Target, an antitoxin Xre/MbcA/ParS-like toxin-binding domain-containing protein from Gammaproteobacteria: MNTNSLNDLLATVPNHDYLHLLEGNTPKKVADFLDLSRTDISKAMKMEKDRVRLDDQINKDLKQRLQEIANICELMAGYFKGDVNKTALWFKIKNPALGGISPRDMIRYGRYKKLELFIRNALSGINP

Starting binder, a nanobody (VHH) of 126 residues: QVQLQESGGGLVMTGGSLRLSCAVSGRTSSIDPMAWFRQAPGKEREFVSGMFVKYGGTYSADSVKDRFTISRDKTKNTVYLQMNSLKPEDTAVYYCAAMRLRGNTLLSSPSAYDYWGQGTQVTVSS

Folding the sequences together gives this model.
């Protein structure tokens, strides 16, 4: 993958904010959209549960990771032409291509980087 | 634009199995998801099983989820419905359907699907 290519960078940034996750309190909106509990986030991010907070005092690394997950959600919403319900369903149903677990469970198990790569590989037909 | 053609229907005994095929041709990049529906005589067309074809993911009606499996062979551009443990109430014409990529939230509703095959008869004898 050409990490310095402007085309690669643009391919990873959503064109639209279909789910409205990229404005306001992105961490809370992502948690709500994916139905992630404090326990889910604690395990996914390997953080103590009592240190999981989604307000303006949020841990900087946690905020960044939830923003990355928001981008993944918006990429899928873009593929589904802004269909919020198709996008939400896709994250929640078991997927044979992911070994029989859902994309939401990939995130809950701390595997959101793998999920992002899966999505990028399916979108990309271009090898530099 | 998109054409769908089912095959694999027929007569089978209770407890038996069938695999239905749906050959997909045309602008296949413009559709997602695809689904199987069925219609018994005198009944409305009902959702059976569906899948998201690009990124994967499957979903099925509760009445068939433990017996029917939807799948896809990308190399043959074909969607399958594996039907096991068939019962007389599974007797119906089975339809393959595809939905255009657009805003639409009714994944189990026949009215949400833009492309339909002609159907294949499945008859389960007791």

The site on the target includes a largely hydrophobic helical surface (M76, Y79, F80, L89, W90, F118, I119, A122 and L123), the polar helix residues N85 and K86, and loops spanning K81 to D83 and I93 to A97. Numbering is sequential along each chain and follows no antibody scheme.

All structures and outcomes are computed rather than measured, reflecting how a model judges each variant's interface. Each round makes one change to the working design, the best nanobody so far.

Should T105->V be avoided, given that this CDR3 threonine rests against the target's N85? Yes, predicted binding drops sharply, and the variant has no reliable pose. Valine is about the same size but has a methyl in place of the hydroxyl, which suggests that polarity matters here.

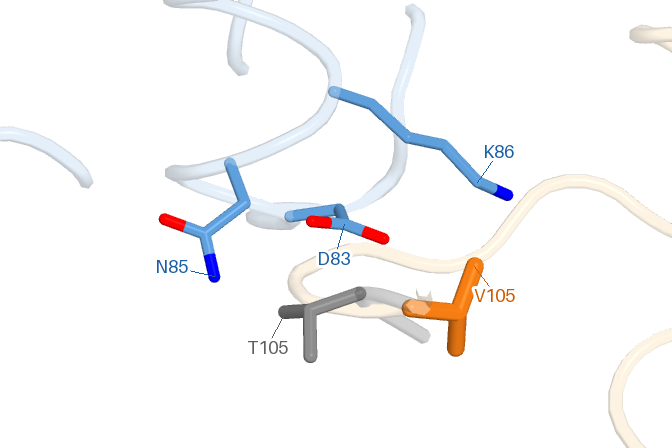
T105->V overlaid on the earlier pose, with the old side chain gray, the new one orange and target residues D83, N85 and K86 blue. In every panel, a dashed line is a polar contact in that particular model; only those that persist from model to model count as bonds in the text.

In CDR1, D32 lies against the target's Y79 and hydrogen-bonds to it. Does D32->W help, hurt or make no difference? It hurts predicted binding badly. The nanobody cannot be placed with confidence, perhaps because a bulky indole is a poor substitute for a short, charged hydrogen-bond acceptor.

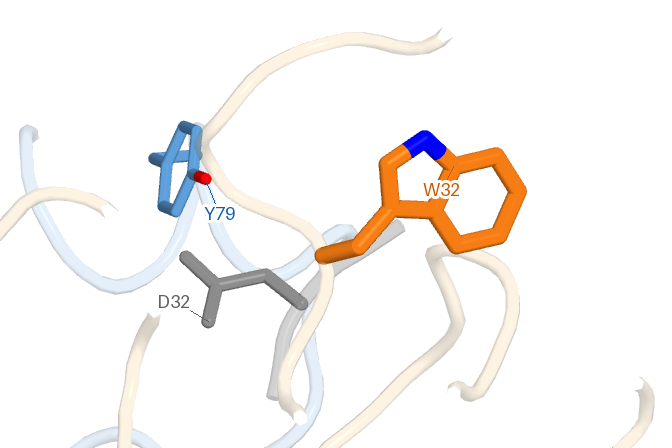
D32->W overlaid on the earlier pose, beside target residue Y79.

Is D32->Q, which replaces the same partner of target Y79, predicted to give the better binder? No, it is predicted to be far worse, again with an uncertain pose. Glutamine can still form hydrogen bonds, so aspartate's charge or shorter reach may be what counts.

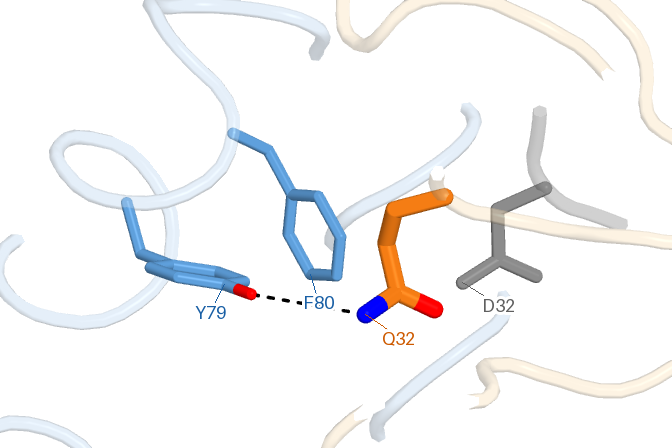
D32->Q with target residues Y79 and F80.

The backbone of N104 in CDR3 hydrogen-bonds to the target's D83. Would you expect N104->L to help engagement? No, it is expected to hinder it greatly, and no dependable pose emerges. Leucine has the same backbone groups, so asparagine may contribute by supporting the loop's shape.

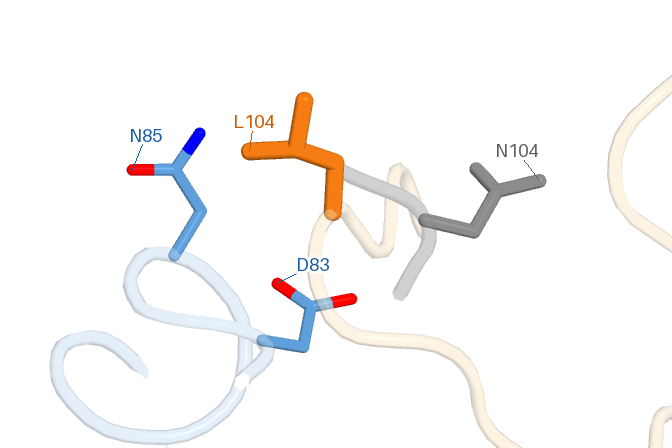
N104->L overlaid on the earlier pose, near target residues D83 and N85.

In CDR2, Y55 nestles among the target's M76, Y79, W90, F118, I119, A122 and L123, while its backbone hydrogen-bonds to N95. Should Y55->E be avoided? Yes, modelled binding falls steeply, leaving no trustworthy pose. Burying a carboxylate in this hydrophobic pocket is probably too costly.

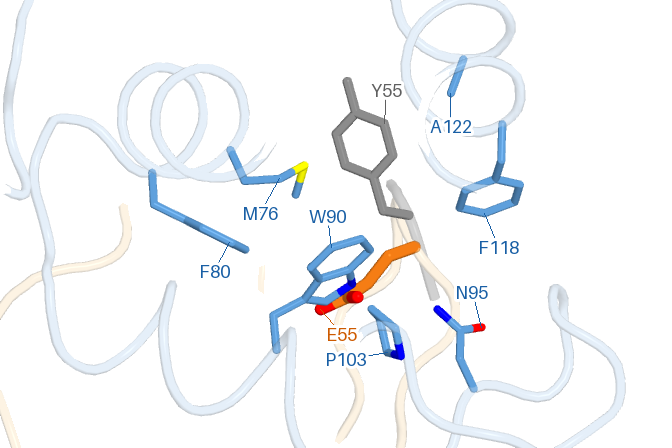
Y55->E overlaid on the earlier pose, among target residues including M76, W90, F118 and A122.

L107 in CDR3 touches the target's K86 and L89. How would you rate L107->R: helpful, harmful or neutral? Very harmful, by prediction, and the binding geometry becomes uncertain. Arginine likely spoils a nonpolar contact while bringing positive charge close to the target's lysine.

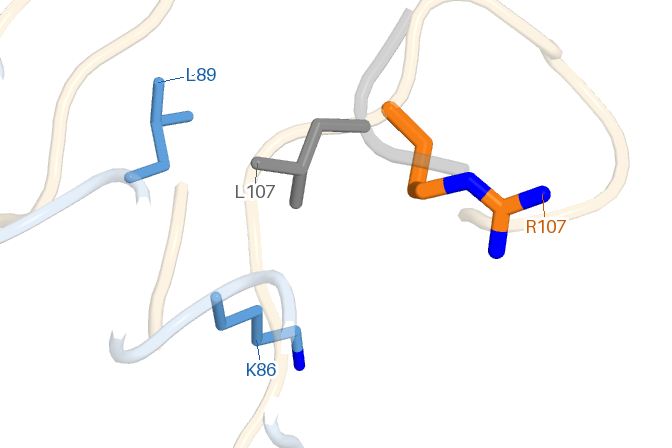
L107->R overlaid on the earlier pose, beside target residues K86 and L89.

F52 in CDR2 sits against the target's F80, K86, L89, W90 and I93. Is the F52->Q variant predicted to bind better? No, it is predicted to be much worse, with no convincing placement. A flexible polar amide presumably cannot replace a flat ring on this mostly nonpolar patch.

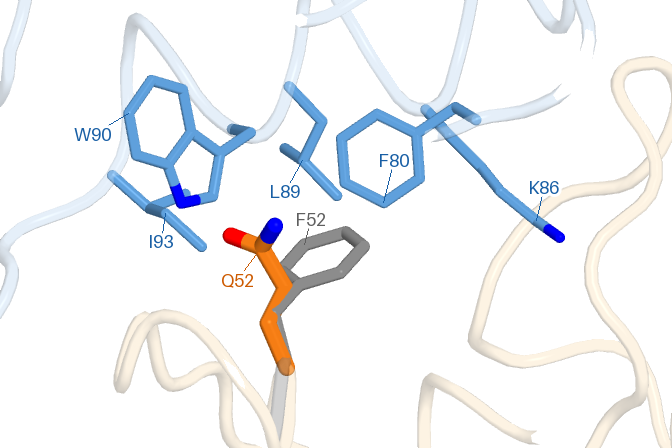
F52->Q overlaid on the earlier pose, with target residues F80, K86, L89, W90 and I93.

Would you expect T105->S, at the threonine touching target N85, to help the binder engage? Yes, it is predicted to help, and it enters the working design. Serine keeps the N85 contact. Elsewhere, binder P33 now meets target K86, and binder R102 hydrogen-bonds to the backbone of target K81. Taken with the valine result, this suggests that the hydroxyl is useful and threonine's methyl is an obstacle.

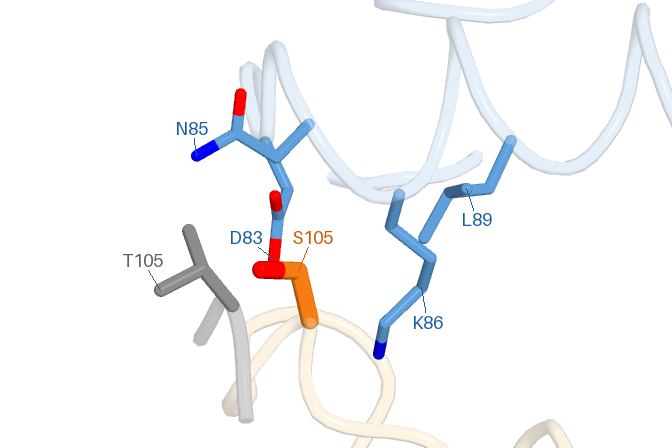
T105->S with target residues D83, N85, K86 and L89.

R102 in CDR3 now leans on the target's K81 as well as bonding to its backbone. Should R102->N be avoided? Not necessarily: predicted binding is about the same, though the working design keeps arginine. Asparagine still touches K81 without the hydrogen bond, so that bond seems to add little.

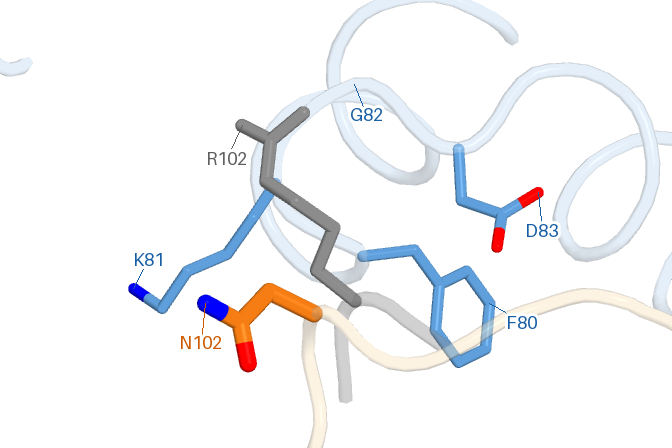
R102->N with target residues F80, K81, G82 and D83.

Binder Y55 still occupies the pocket around the target's M76, W90 and F118. Does Y55->F help, hurt or leave things level? It helps predicted binding and is carried forward. Phenylalanine keeps all the pocket contacts and the backbone bond to target N95, while binder N104 regains its backbone bond to target D83. The likely reason is that a nonpolar pocket accepts the ring more readily without a hydroxyl to bury.

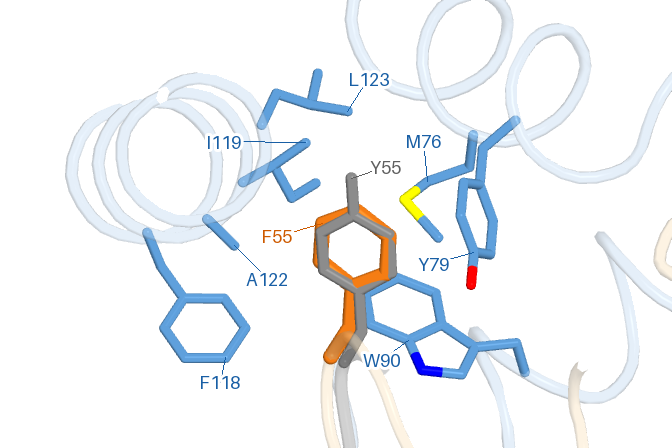
Y55->F among target residues M76, Y79, W90, F118, I119, A122 and L123.

Binder D32 now has a backbone hydrogen bond to target K86 alongside its contacts with Y79. Is D32->Y predicted to make the better binder? No, it is predicted to be far worse. Tyrosine finds no lasting contact with the target. Binder F55 loses target F118, and backbone bonds from binder G56 and R100 disappear, although some contacts form elsewhere. As with tryptophan and glutamine, a larger, uncharged residue seems unable to fill aspartate's role.

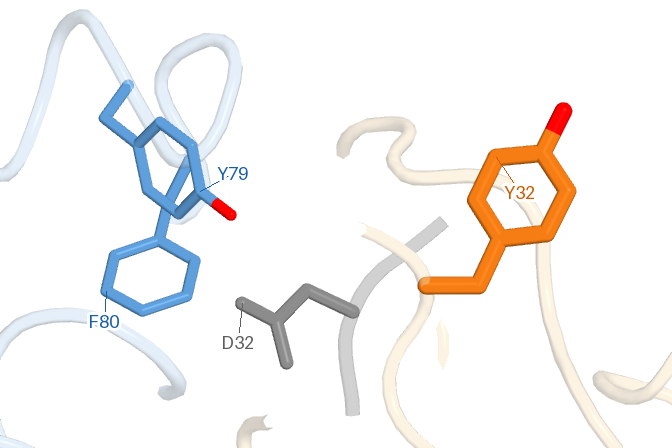
D32->Y with target residues Y79 and F80.

Binder F55 spans the target pocket from M76 to L123. Would you expect F55->V to help engagement? No, modelled engagement seems about unchanged, and phenylalanine stays. Valine reaches only M76, Y79 and W90 in the pocket, but its backbone bonds to both W90 and N95. Binder R102, S105 and L107 gain contacts with target K86, which may offset the reduced packing and the hydrogen bonds lost by binder D32, K54 and G56.

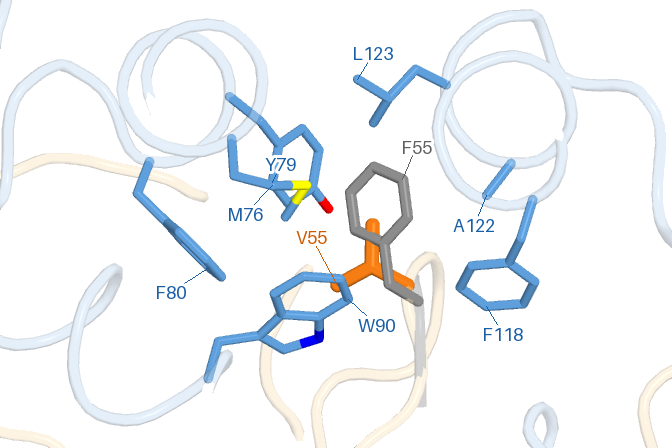
F55->V among target residues including M76, Y79, W90 and F118.

Should P33->R be avoided, where the CDR1 proline only grazes the target's K86? Yes, predicted binding drops a long way. Arginine makes no stable target contact. Its neighbor D32 gains a salt bridge to K86 but loses its backbone bond there and its packing against target Y79. Proline's value may lie in holding CDR1 in shape.

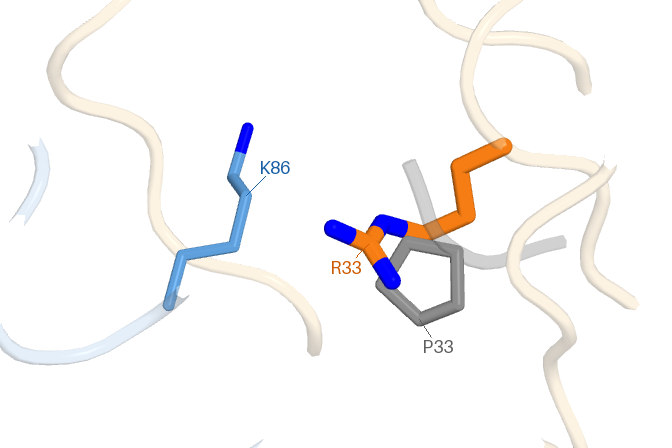
P33->R beside target residue K86.

How would you rate F55->W, at the ring contacting target W90, F118, I119 and their pocket neighbors: helpful, harmful or neutral? Harmful to predicted binding. Tryptophan keeps the same contacts and even adds a hydrogen bond to the backbone of I119, so the contacts do not explain the decline. Crowding by the larger ring is one possibility.

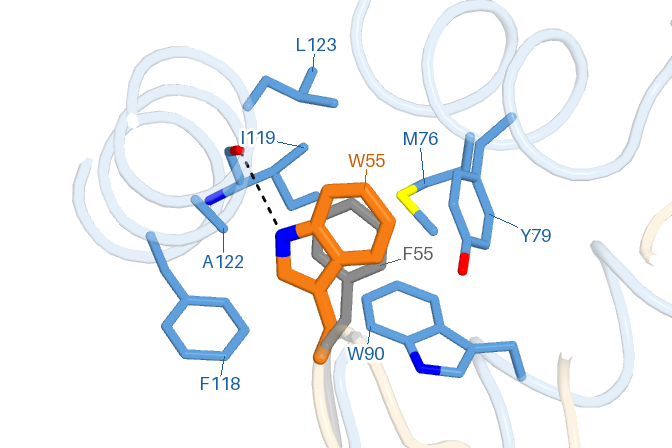
F55->W among target residues M76, Y79, W90, F118, I119, A122 and L123.

Is N104->I, at the residue whose backbone bonds to target D83, predicted to improve the binder? No, it is predicted to be much worse. Isoleucine only brushes D83, while binder S105 leaves target N85 and hydrogen-bonds to D83 instead. Together with the leucine result, this suggests that a branched hydrophobic side chain disturbs how the loop meets this polar edge.

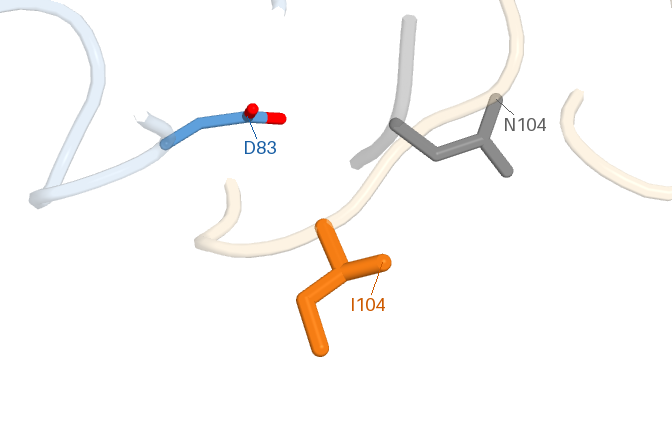
N104->I beside target residue D83.

In the working design, F52 contacts the target's F80, K86, W90 and I93. Would you expect F52->W to aid engagement? No, it is expected to hinder it severely. Tryptophan loses I93 while keeping the others, and binder D32 and R100 lose their backbone bonds to K86, although other CDR3 residues gain contacts there. The larger ring may push the surrounding loops out of position.

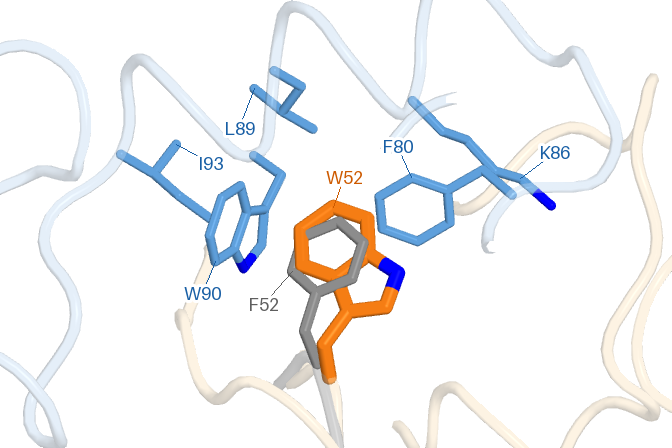
F52->W with target residues F80, K86, L89, W90 and I93.

The backbone of G56 in CDR2 hydrogen-bonds to the target's W90 and N95. Should G56->W be avoided? Yes, computed binding drops. Tryptophan keeps the W90 bond and touches target A97, but both it and binder G57 lose their bonds to N95, and binder F55 loses target F118. Glycine probably lets this turn lie close against the target.

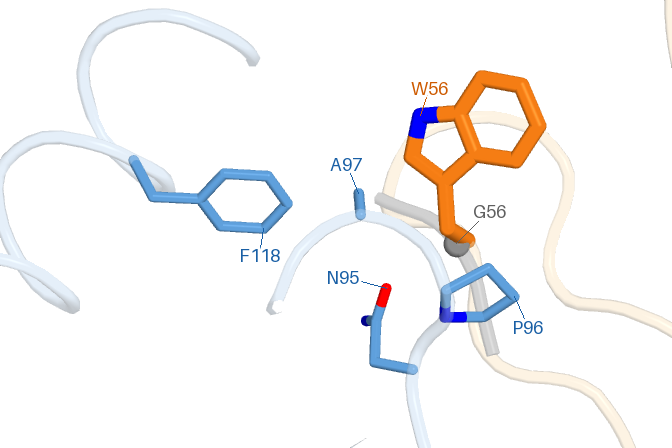
G56->W with target residues N95, P96, A97 and F118.

The best design overall carries T105->S and Y55->F: QVQLQESGGGLVMTGGSLRLSCAVSGRTSSIDPMAWFRQAPGKEREFVSGMFVKFGGTYSADSVKDRFTISRDKTKNTVYLQMNSLKPEDTAVYYCAAMRLRGNSLLSSPSAYDYWGQGTQVTVSS

It is predicted to bind far better than the starting nanobody, and its interface is modelled with confidence.

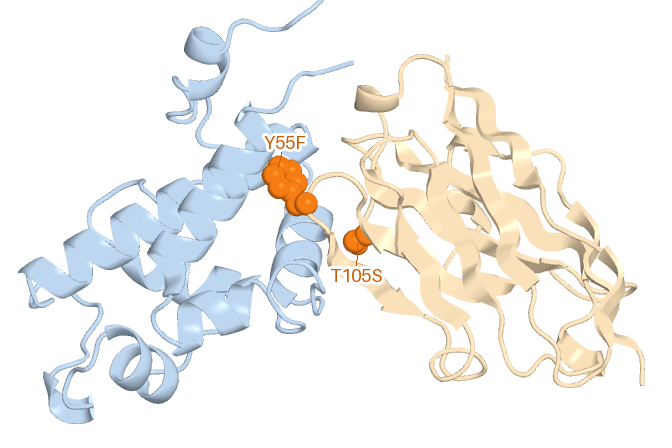
The final complex, with the target pale blue, the binder pale orange and the changed side chains, F55 and S105, as orange spheres.

The predictions favor a binder whose CDR2 covers the target's hydrophobic surface with well-sized nonpolar side chains. Binder position 52 does best with phenylalanine, with glutamine and tryptophan both far behind. Position 55 suits phenylalanine or, about equally, valine; tyrosine and tryptophan are less favorable, and glutamate is strongly disfavored. Glycine at 56 appears to help the binder's backbone from 55 to 58 hydrogen-bond to the target's W90, K94 and N95.

Around that core, the predictions favor short polar residues on the binder: aspartate at 32 against target Y79, asparagine at 104 by target D83, and serine at 105 by target N85. They also favor keeping proline at binder position 33 and leucine at 107, while 102 accepts either arginine or asparagine. The choices they disfavor are larger residues at 32, hydrophobic ones at 104 or 105, arginine at 33 or 107, and tryptophan at 52, 55 or 56.